Client: The target is a MarR family winged helix-turn-helix transcriptional regulator from Intrasporangiaceae.

Target sequence: MNRVDAAYAVLRHVRPLHQFSARAVSDLLVGTDLTLPLRAVLELLLDGGPQTVPDLGRELLVSRQGVQKVVDDGVRLGHLALRDNPAHARSRLVTVTPRGERVFAQLRAAEAANLEAATTGIEPGDLAHCAEVLGRLTAAVREIAGPGATVPHPDVRAADRARSR

Starting minibinder: GELFGEFERLLARFERFAEDHPSAKNAFVAEMDRLGRSMERIIERSGATTPEEKRAVRRENAPNMMRKMMLFMEAVMELGEAADAQ

The two are predicted to dock like this:
């Protein structure tokens, strides 16, 4: 198998893995007041600390207007709060409340249980190697797409379908 | 109370729980790694460059990291206890 064939073998799993992972997380959100976008905002803030709406938009590759809506929902639900920004008087920092931290910890515990079950029989070293290769491939593809690019649909099969037409 | 003492008591309880729930240990290690990476991102965003500056940022954020780990340990135990009751 040459490198092009091997790359195709990897890429054909990307869309199904993403879609099934998103469904699995969505199933964990049933009965909670969290959405996938709000989960993503909580994750970013808990991983990196307080941020502005424009910062979050850049991180999530989503419009400022879209992120603002998610943040407004998070504040209304009591998971997020706004704080003064000492670096910029006209922008505010989005922070996570104690309630938001508790809900996210519960979600993370459930996600960890799912991942433990899903990776039974897969060597941790194989997962680490896969992560390394995927990271290098992602960086290379981003370079091809150009500065500031987003990848709206990482669907490898879409390229195959286009060729067949 | 003293946050470190609370953390130690909760950790001891979690370690006993993990004796009967092997997946809890894996979850703990994964969350420790995530919080470590989170601390590194916080240090990076702070602009700290010298070892002294980085140490100060770690000290400032350590209580929050401990609270996050405590919340996670509680969540893991709560989830596992609910599953055992079924």
């Amino acid at each position: 198998m040459n490198r092009v064939d091997a790359a195709y073998a990897v890429l054909r799993h990307v869309r199904p893995l993403h879609q099934f992972s998103a469904r699995a997380v969505s199933d964990l959100l049933v009965g909670t007041d969290l959405t996938l976008p709000l989960r993503a905002v909580l994750e970013l803030l808990l991983d990196g600390g307080p941020q502005t709406v424009p910062d979050l938009g850049r991180e999530l590759l989503v419009s400022r207007q879209g992120v603002q809506k998610v943040v407004d929902d998070g504040v209304r639900l009591g998971h997020l709060a706004l704080r003064d920004n000492p670096a910029h008087a006209r922008s505010r920092l989005v922070t996570v409340t104690p309630r938001g931290e508790r809900v996210f910890a519960q979600l993370r515990a459930a996600e960890a249980a799912n991942l433990e079950a899903a990776t039974t029989g897969i060597e941790p070293g194989d997962l680490a190697h896969c992560a390394e290769v995927l990271g290098r491939l992602t960086a290379a593809v981003r370079e091809i797409a150009g500065p500031g690019a987003t990848v709206p649909h990482p669907d490898v099969r879409a390229a195959d379908r286009a060729r067949s037409r | 109370g003293e946050l470190f003492g609370e953390f130690e008591r909760l950790l001891a309880r979690f370690e006993r729980f993990a004796e009967d729930h092997p997946s809890a240990k894996n979850a703990f290690v994964a969350e420790m790694d995530r919080l470590g990476r989170s601390m590194e991102r916080i240090i990076e965003r702070s602009g700290a460059t010298t070892p002294e500056e980085k140490r100060a940022v770690r000290r400032e954020n350590a209580p929050n990291m401990m609270r996050k780990m405590m919340l996670f340990m509680e969540a893991v135990m709560e989830l596992g206890e609910a599953a055992d009751a079924q």

Consultant: Every structure and outcome we discuss is a computed prediction, with no measured affinity behind it.

Client: The first round changes the binder by Arg34Leu + Leu71Phe + Glu78Gly. How does it fare?

Consultant: It is predicted to bind far worse, so the starting design remains the template, the best design so far. Binder Arg34 forms a salt bridge with target Asp47, Leu71 rests against target Glu101 and Arg102, and Glu78 grazes target Gln106. Leucine cannot keep that bridge, but the variant has no reliable pose, and the three effects cannot be separated.

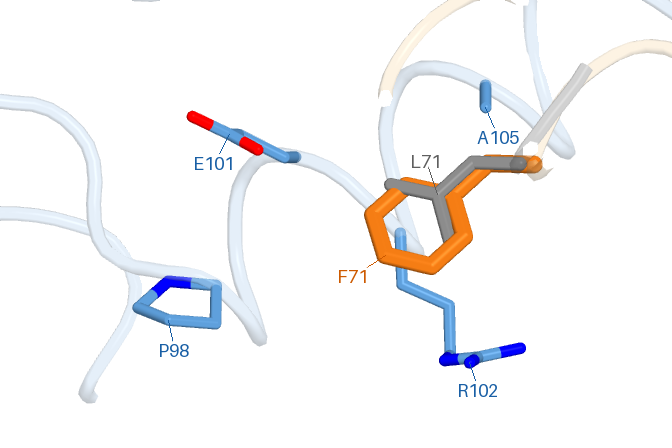
Leu71Phe near target Glu101 and Arg102, with the old side chain gray, the new one orange and target residues blue. Throughout, dashed lines are the polar contacts of just the one model drawn; the text goes by what most predictions agree on, which may be fewer bonds.

Client: What about Arg41Pro + Val76Ala + Glu78Lys?

Consultant: That comes out far behind in the prediction. In the template, Arg41 pairs with target Asp47, and Val76 lies against target Ala109. The new contacts are uncertain, but proline removes the charge and may distort the binder's second helix, while alanine offers less surface for packing.

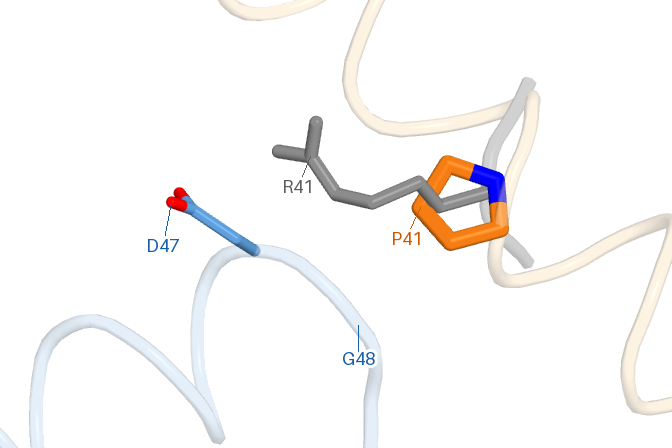
Arg41Pro overlaid on the template's pose, beside target Asp47 and Gly48.

Client: And Arg34Asn + Ile42Leu + Leu71Trp?

Consultant: Predicted affinity is much lower, and the binder cannot be placed with confidence. Its position 34 loses the charge facing target Asp47, position 42 changes branching against target Gly48, and position 71 gains a bulky double ring near target Glu101 and Arg102. Any of these could contribute.

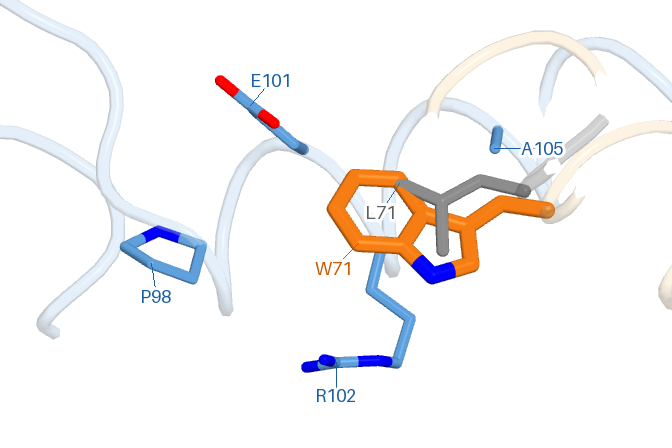
Leu71Trp among target Pro98, Glu101, Arg102 and Ala105.

Client: How does Ser23Asp + Asn26Asp + Leu35Met do?

Consultant: It is predicted to be strongly deleterious. Binder Ser23 and Asn26 both touch target Glu116, the latter through a hydrogen bond, while binder Leu35 has no consistent partner on the target. Two aspartates beside a glutamate would plausibly be repelled, though there is no dependable structure to show it.

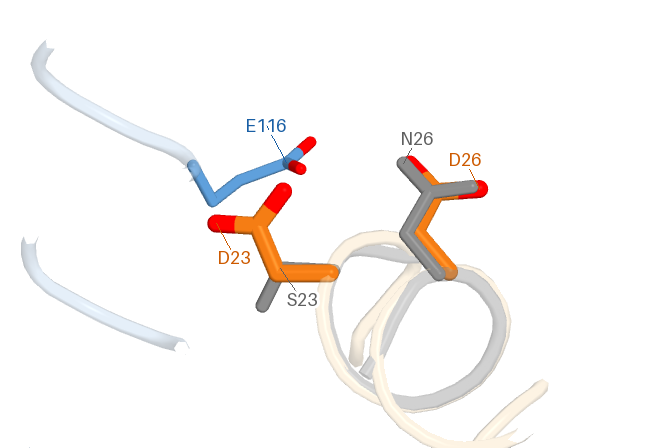
Ser23Asp + Asn26Asp overlaid on the template's pose, near target Glu116.

Client: What does Lys68Asn do alone?

Consultant: It comes out far ahead in the prediction and becomes the template. Lys68, on the binder's third helix, hydrogen-bonds to the backbone of target Leu46, whereas asparagine only brushes target Leu46 and Glu101. Those contacts don't explain the gain. Perhaps a long, charged side chain is costly to accommodate here, and a short, neutral one lets the helices settle.

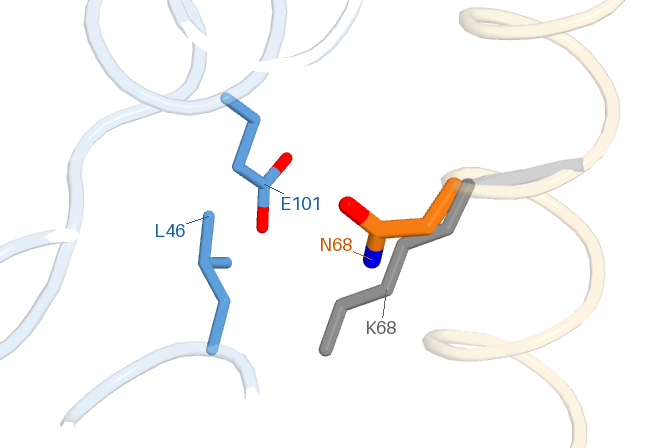
Lys68Asn beside target Leu46 and Glu101.

Client: On that template, what about Arg45Gln + Ala75Gly + Val76Ala?

Consultant: This variant is predicted to bind much worse and is dropped. Binder Arg45 now bridges to target Asp55, lies against target Gln51 and hydrogen-bonds to the target backbone at Gly48 and Pro50. Binder Ala75 and Val76 meet target Gln106 and Ala109. Without a trustworthy new pose, I can only infer a lost charge pair, thinner packing and perhaps a helix loosened by glycine.

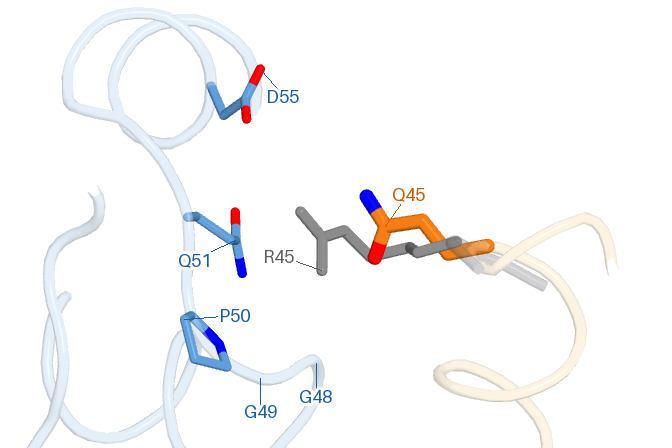
Arg45Gln overlaid on the template's pose, near target Gly48, Pro50, Gln51 and Asp55.

Client: And Arg34Ile + Ser38Tyr + Ile42Leu?

Consultant: The prediction puts it far behind, with no settled placement. In this template, Arg34 leans on target Arg108 despite their like charges, Ser38 hydrogen-bonds to the backbone of target Leu46 and Asp47, and Ile42 covers target Gly48 and Gly49. Tyrosine may be too large so near the target backbone, but this round doesn't isolate it.

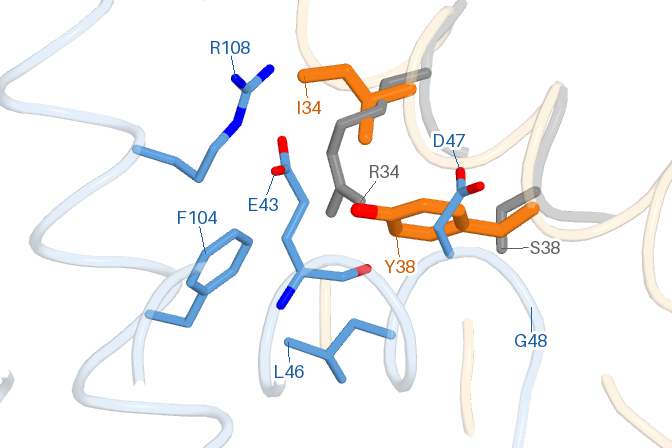
Arg34Ile + Ser38Tyr overlaid on the template's pose, near target Leu46, Asp47, Phe104 and Arg108.

Client: What happens with Ala27Tyr + Asn64Ser + Leu71Phe?

Consultant: Predicted affinity is higher, and all three swaps enter the template. Binder Ala27 scarcely reaches target Ala112, but tyrosine spreads over target Ala112, Ala113 and Glu116 and hydrogen-bonds to that glutamate. Small alanines plausibly leave room for its ring. Binder Ser64 hydrogen-bonds to target Glu101, where asparagine had no lasting contact, and binder Phe71 keeps leucine's partners.

Elsewhere in the binder, Ser23 takes over from Asn26 in hydrogen-bonding to target Glu116, and Ser38 loses its bond to target Leu46. Binder Asn68 and Leu79 gain packing against target Glu101 and Ala109, respectively. No single swap can take the credit.

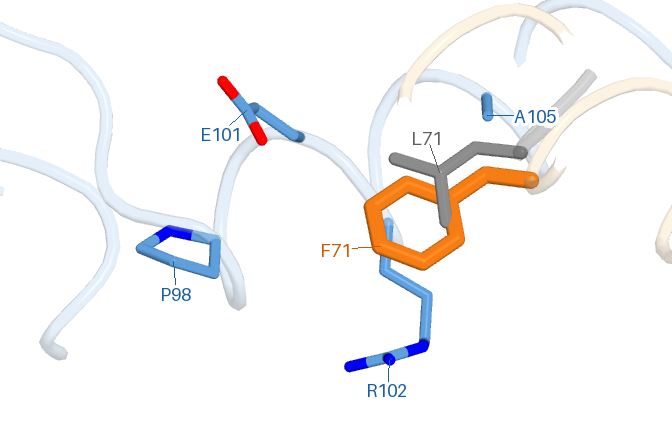
Leu71Phe among target Pro98, Glu101, Arg102 and Ala105.

Client: How about Arg34Glu + Arg41Tyr + Ile42Ser?

Consultant: That is predicted to be highly deleterious, so the template stands. Glutamate might seem a natural partner for target Arg108, but the binder also gives up Arg41's salt bridge to target Asp47 and Ile42's nonpolar cover over target Gly48 and Gly49. The pose is too uncertain to say whether a new charge pair forms.

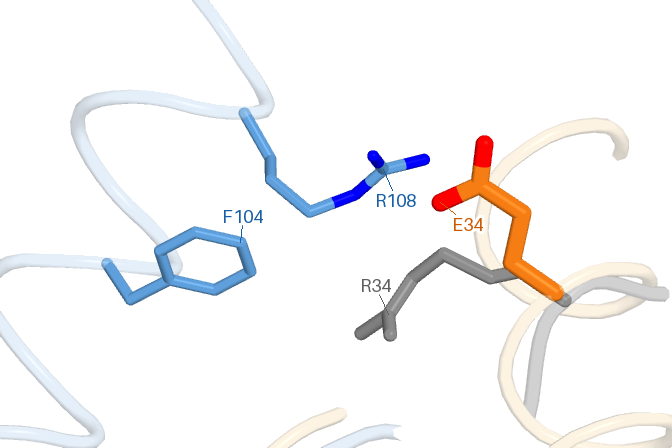
Arg34Glu overlaid on the template's pose, beside target Phe104 and Arg108.

Client: And Asp20Ser + Val76Leu + Glu78Arg?

Consultant: The set is predicted to be beneficial and is carried forward. Binder Val76 by now only skims target Ala109, and the longer leucine sits against it. Binder positions 20 and 78 make no persistent target contact before or after. Better packing is a plausible reason, although the other two swaps also make the binder less negative, which could matter.

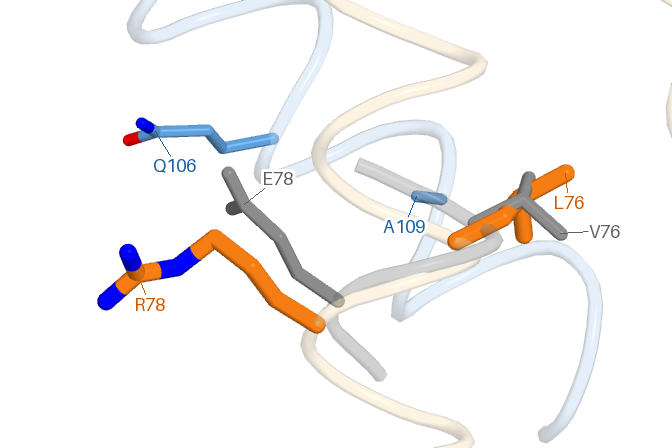
Val76Leu + Glu78Arg near target Gln106 and Ala109.

Client: What does Arg34Gly do by itself?

Consultant: Predicted affinity is far lower, and the swap is discarded. Binder Arg34 lies against target Arg108, and with glycine no credible pose emerges. Arginines can stack despite their charges, so the cost may be lost packing, a more flexible helix, or both. Removing a like-charge pair need not help.

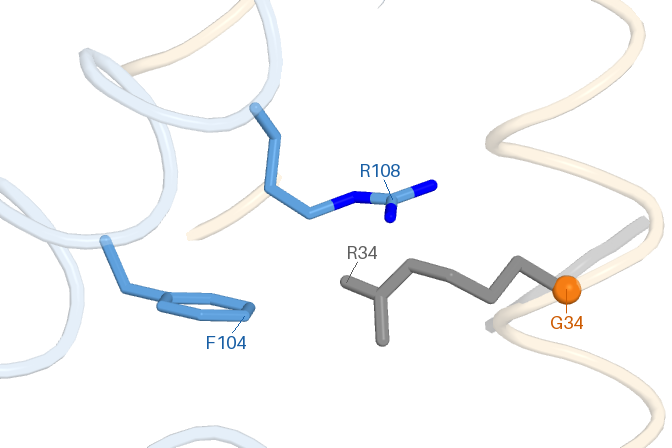
Arg34Gly overlaid on the template's pose, beside target Phe104 and Arg108.

Client: What about Arg34Trp + Ile42His + Ala75Leu?

Consultant: It comes out far behind the template in the prediction. These binder positions meet target Arg108, the target's Gly48 and Gly49, and target Gln106, respectively. Two rings and a longer side chain may crowd those close contacts, though the variant's own arrangement is unresolved.

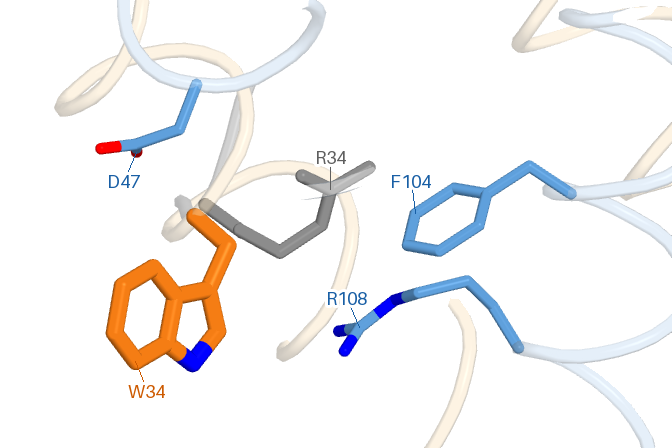
Arg34Trp overlaid on the template's pose, near target Asp47, Phe104 and Arg108.

Client: And Glu74Asp?

Consultant: It is predicted to be about neutral, and the template keeps glutamate. Binder Glu74 forms a salt bridge with target Arg102, while the shorter aspartate makes no regular contact. That bridge apparently adds little, as is common for charge pairs exposed to water.

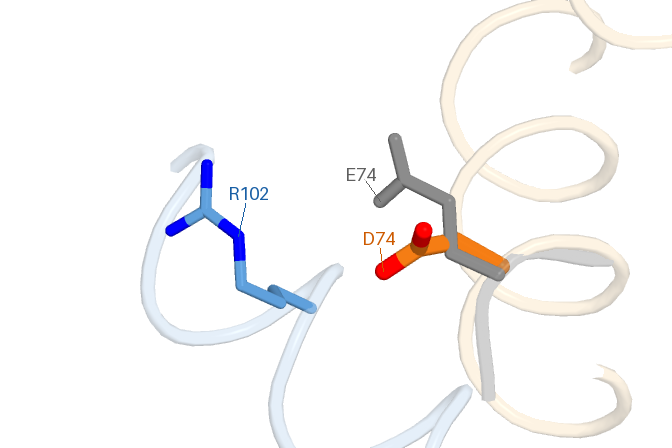
Glu74Asp beside target Arg102.

Client: How does Ser38Lys fare?

Consultant: It is predicted to bind far worse, so serine stays. Binder Ser38 touches and hydrogen-bonds to target Asp47. Lysine presses against target Leu46 and Asp47 and bonds to that leucine's backbone instead, while binder Asn68 loses its packing against target Glu101. The longer chain may wedge the surfaces apart. Binder Lys68 bonded to the same backbone, suggesting that lysine suits this spot poorly.

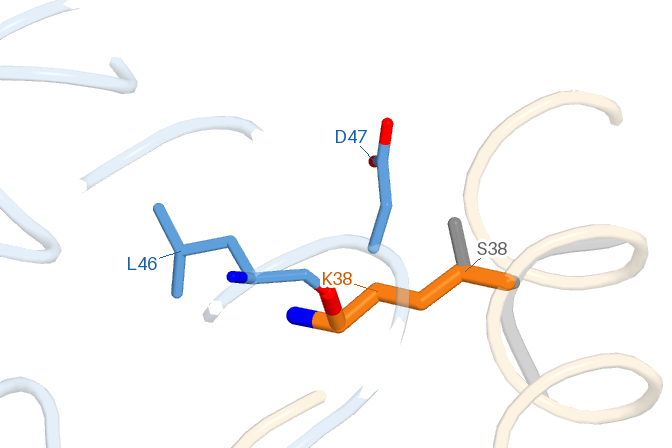
Ser38Lys near target Leu46 and Asp47, with the old binder overlaid on the new pose.

Client: What about Tyr27Met + Arg34Thr + Phe71Thr?

Consultant: The combination is predicted to be severely deleterious and is not kept. Methionine lacks the hydroxyl that binder Tyr27 offers target Glu116. The short threonines probably cover less of target Arg108, Glu101 and Arg102, and they favor helices less. With no reliable placement, these remain inferences.

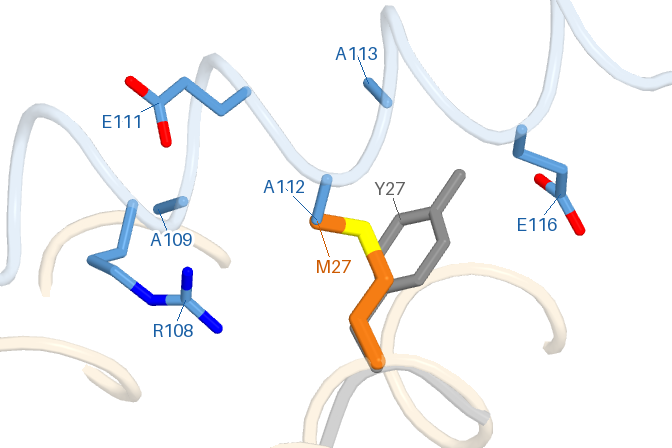
Tyr27Met overlaid on the template's pose, near target Ala112, Ala113 and Glu116.

Client: Which design is best overall?

Consultant: The one carrying Asp20Ser + Ala27Tyr + Asn64Ser + Lys68Asn + Leu71Phe + Val76Leu + Glu78Arg. It is predicted to bind far better than the start, with a confidently modelled interface.

Its sequence: GELFGEFERLLARFERFAESHPSAKNYFVAEMDRLGRSMERIIERSGATTPEEKRAVRRENAPSMMRNMMFFMEALMRLGEAADAQ

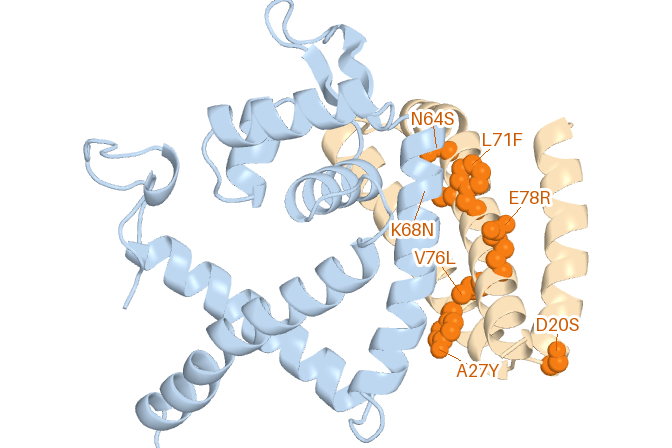
The whole final complex, with the target pale blue, the binder pale orange and side chains that differ from the start as orange spheres.

Client: So what does this target want from a binder?

Consultant: The predictions favor two binder helices sharing the interface. The second helix offers Ser23 and Tyr27 to target Glu116, Glu31 and Arg34 to target Arg108, and a small Ser38 and positive Arg41 to target Asp47. Its Ile42 and Arg45 cover the target's stretch from Gly48 to Gln51.

On the third helix, they favor polar Ser64, Arg67 and Asn68 around target Glu101, followed by nonpolar Phe71, Phe72, Ala75, Leu76 and Leu79 along the target helix up to Ala110. The salt bridge from binder Glu74 appears dispensable.

Single swaps give the firmest lessons for the binder: asparagine over lysine at 68, serine over lysine at 38, and arginine over glycine at 34. Every variant replacing Arg34 falls far behind in the prediction. More tentatively, the combined swaps argue against acids facing target Glu116, losing binder Arg41 or Arg45, bulk at tight contacts, and proline or glycine within the contacting helices.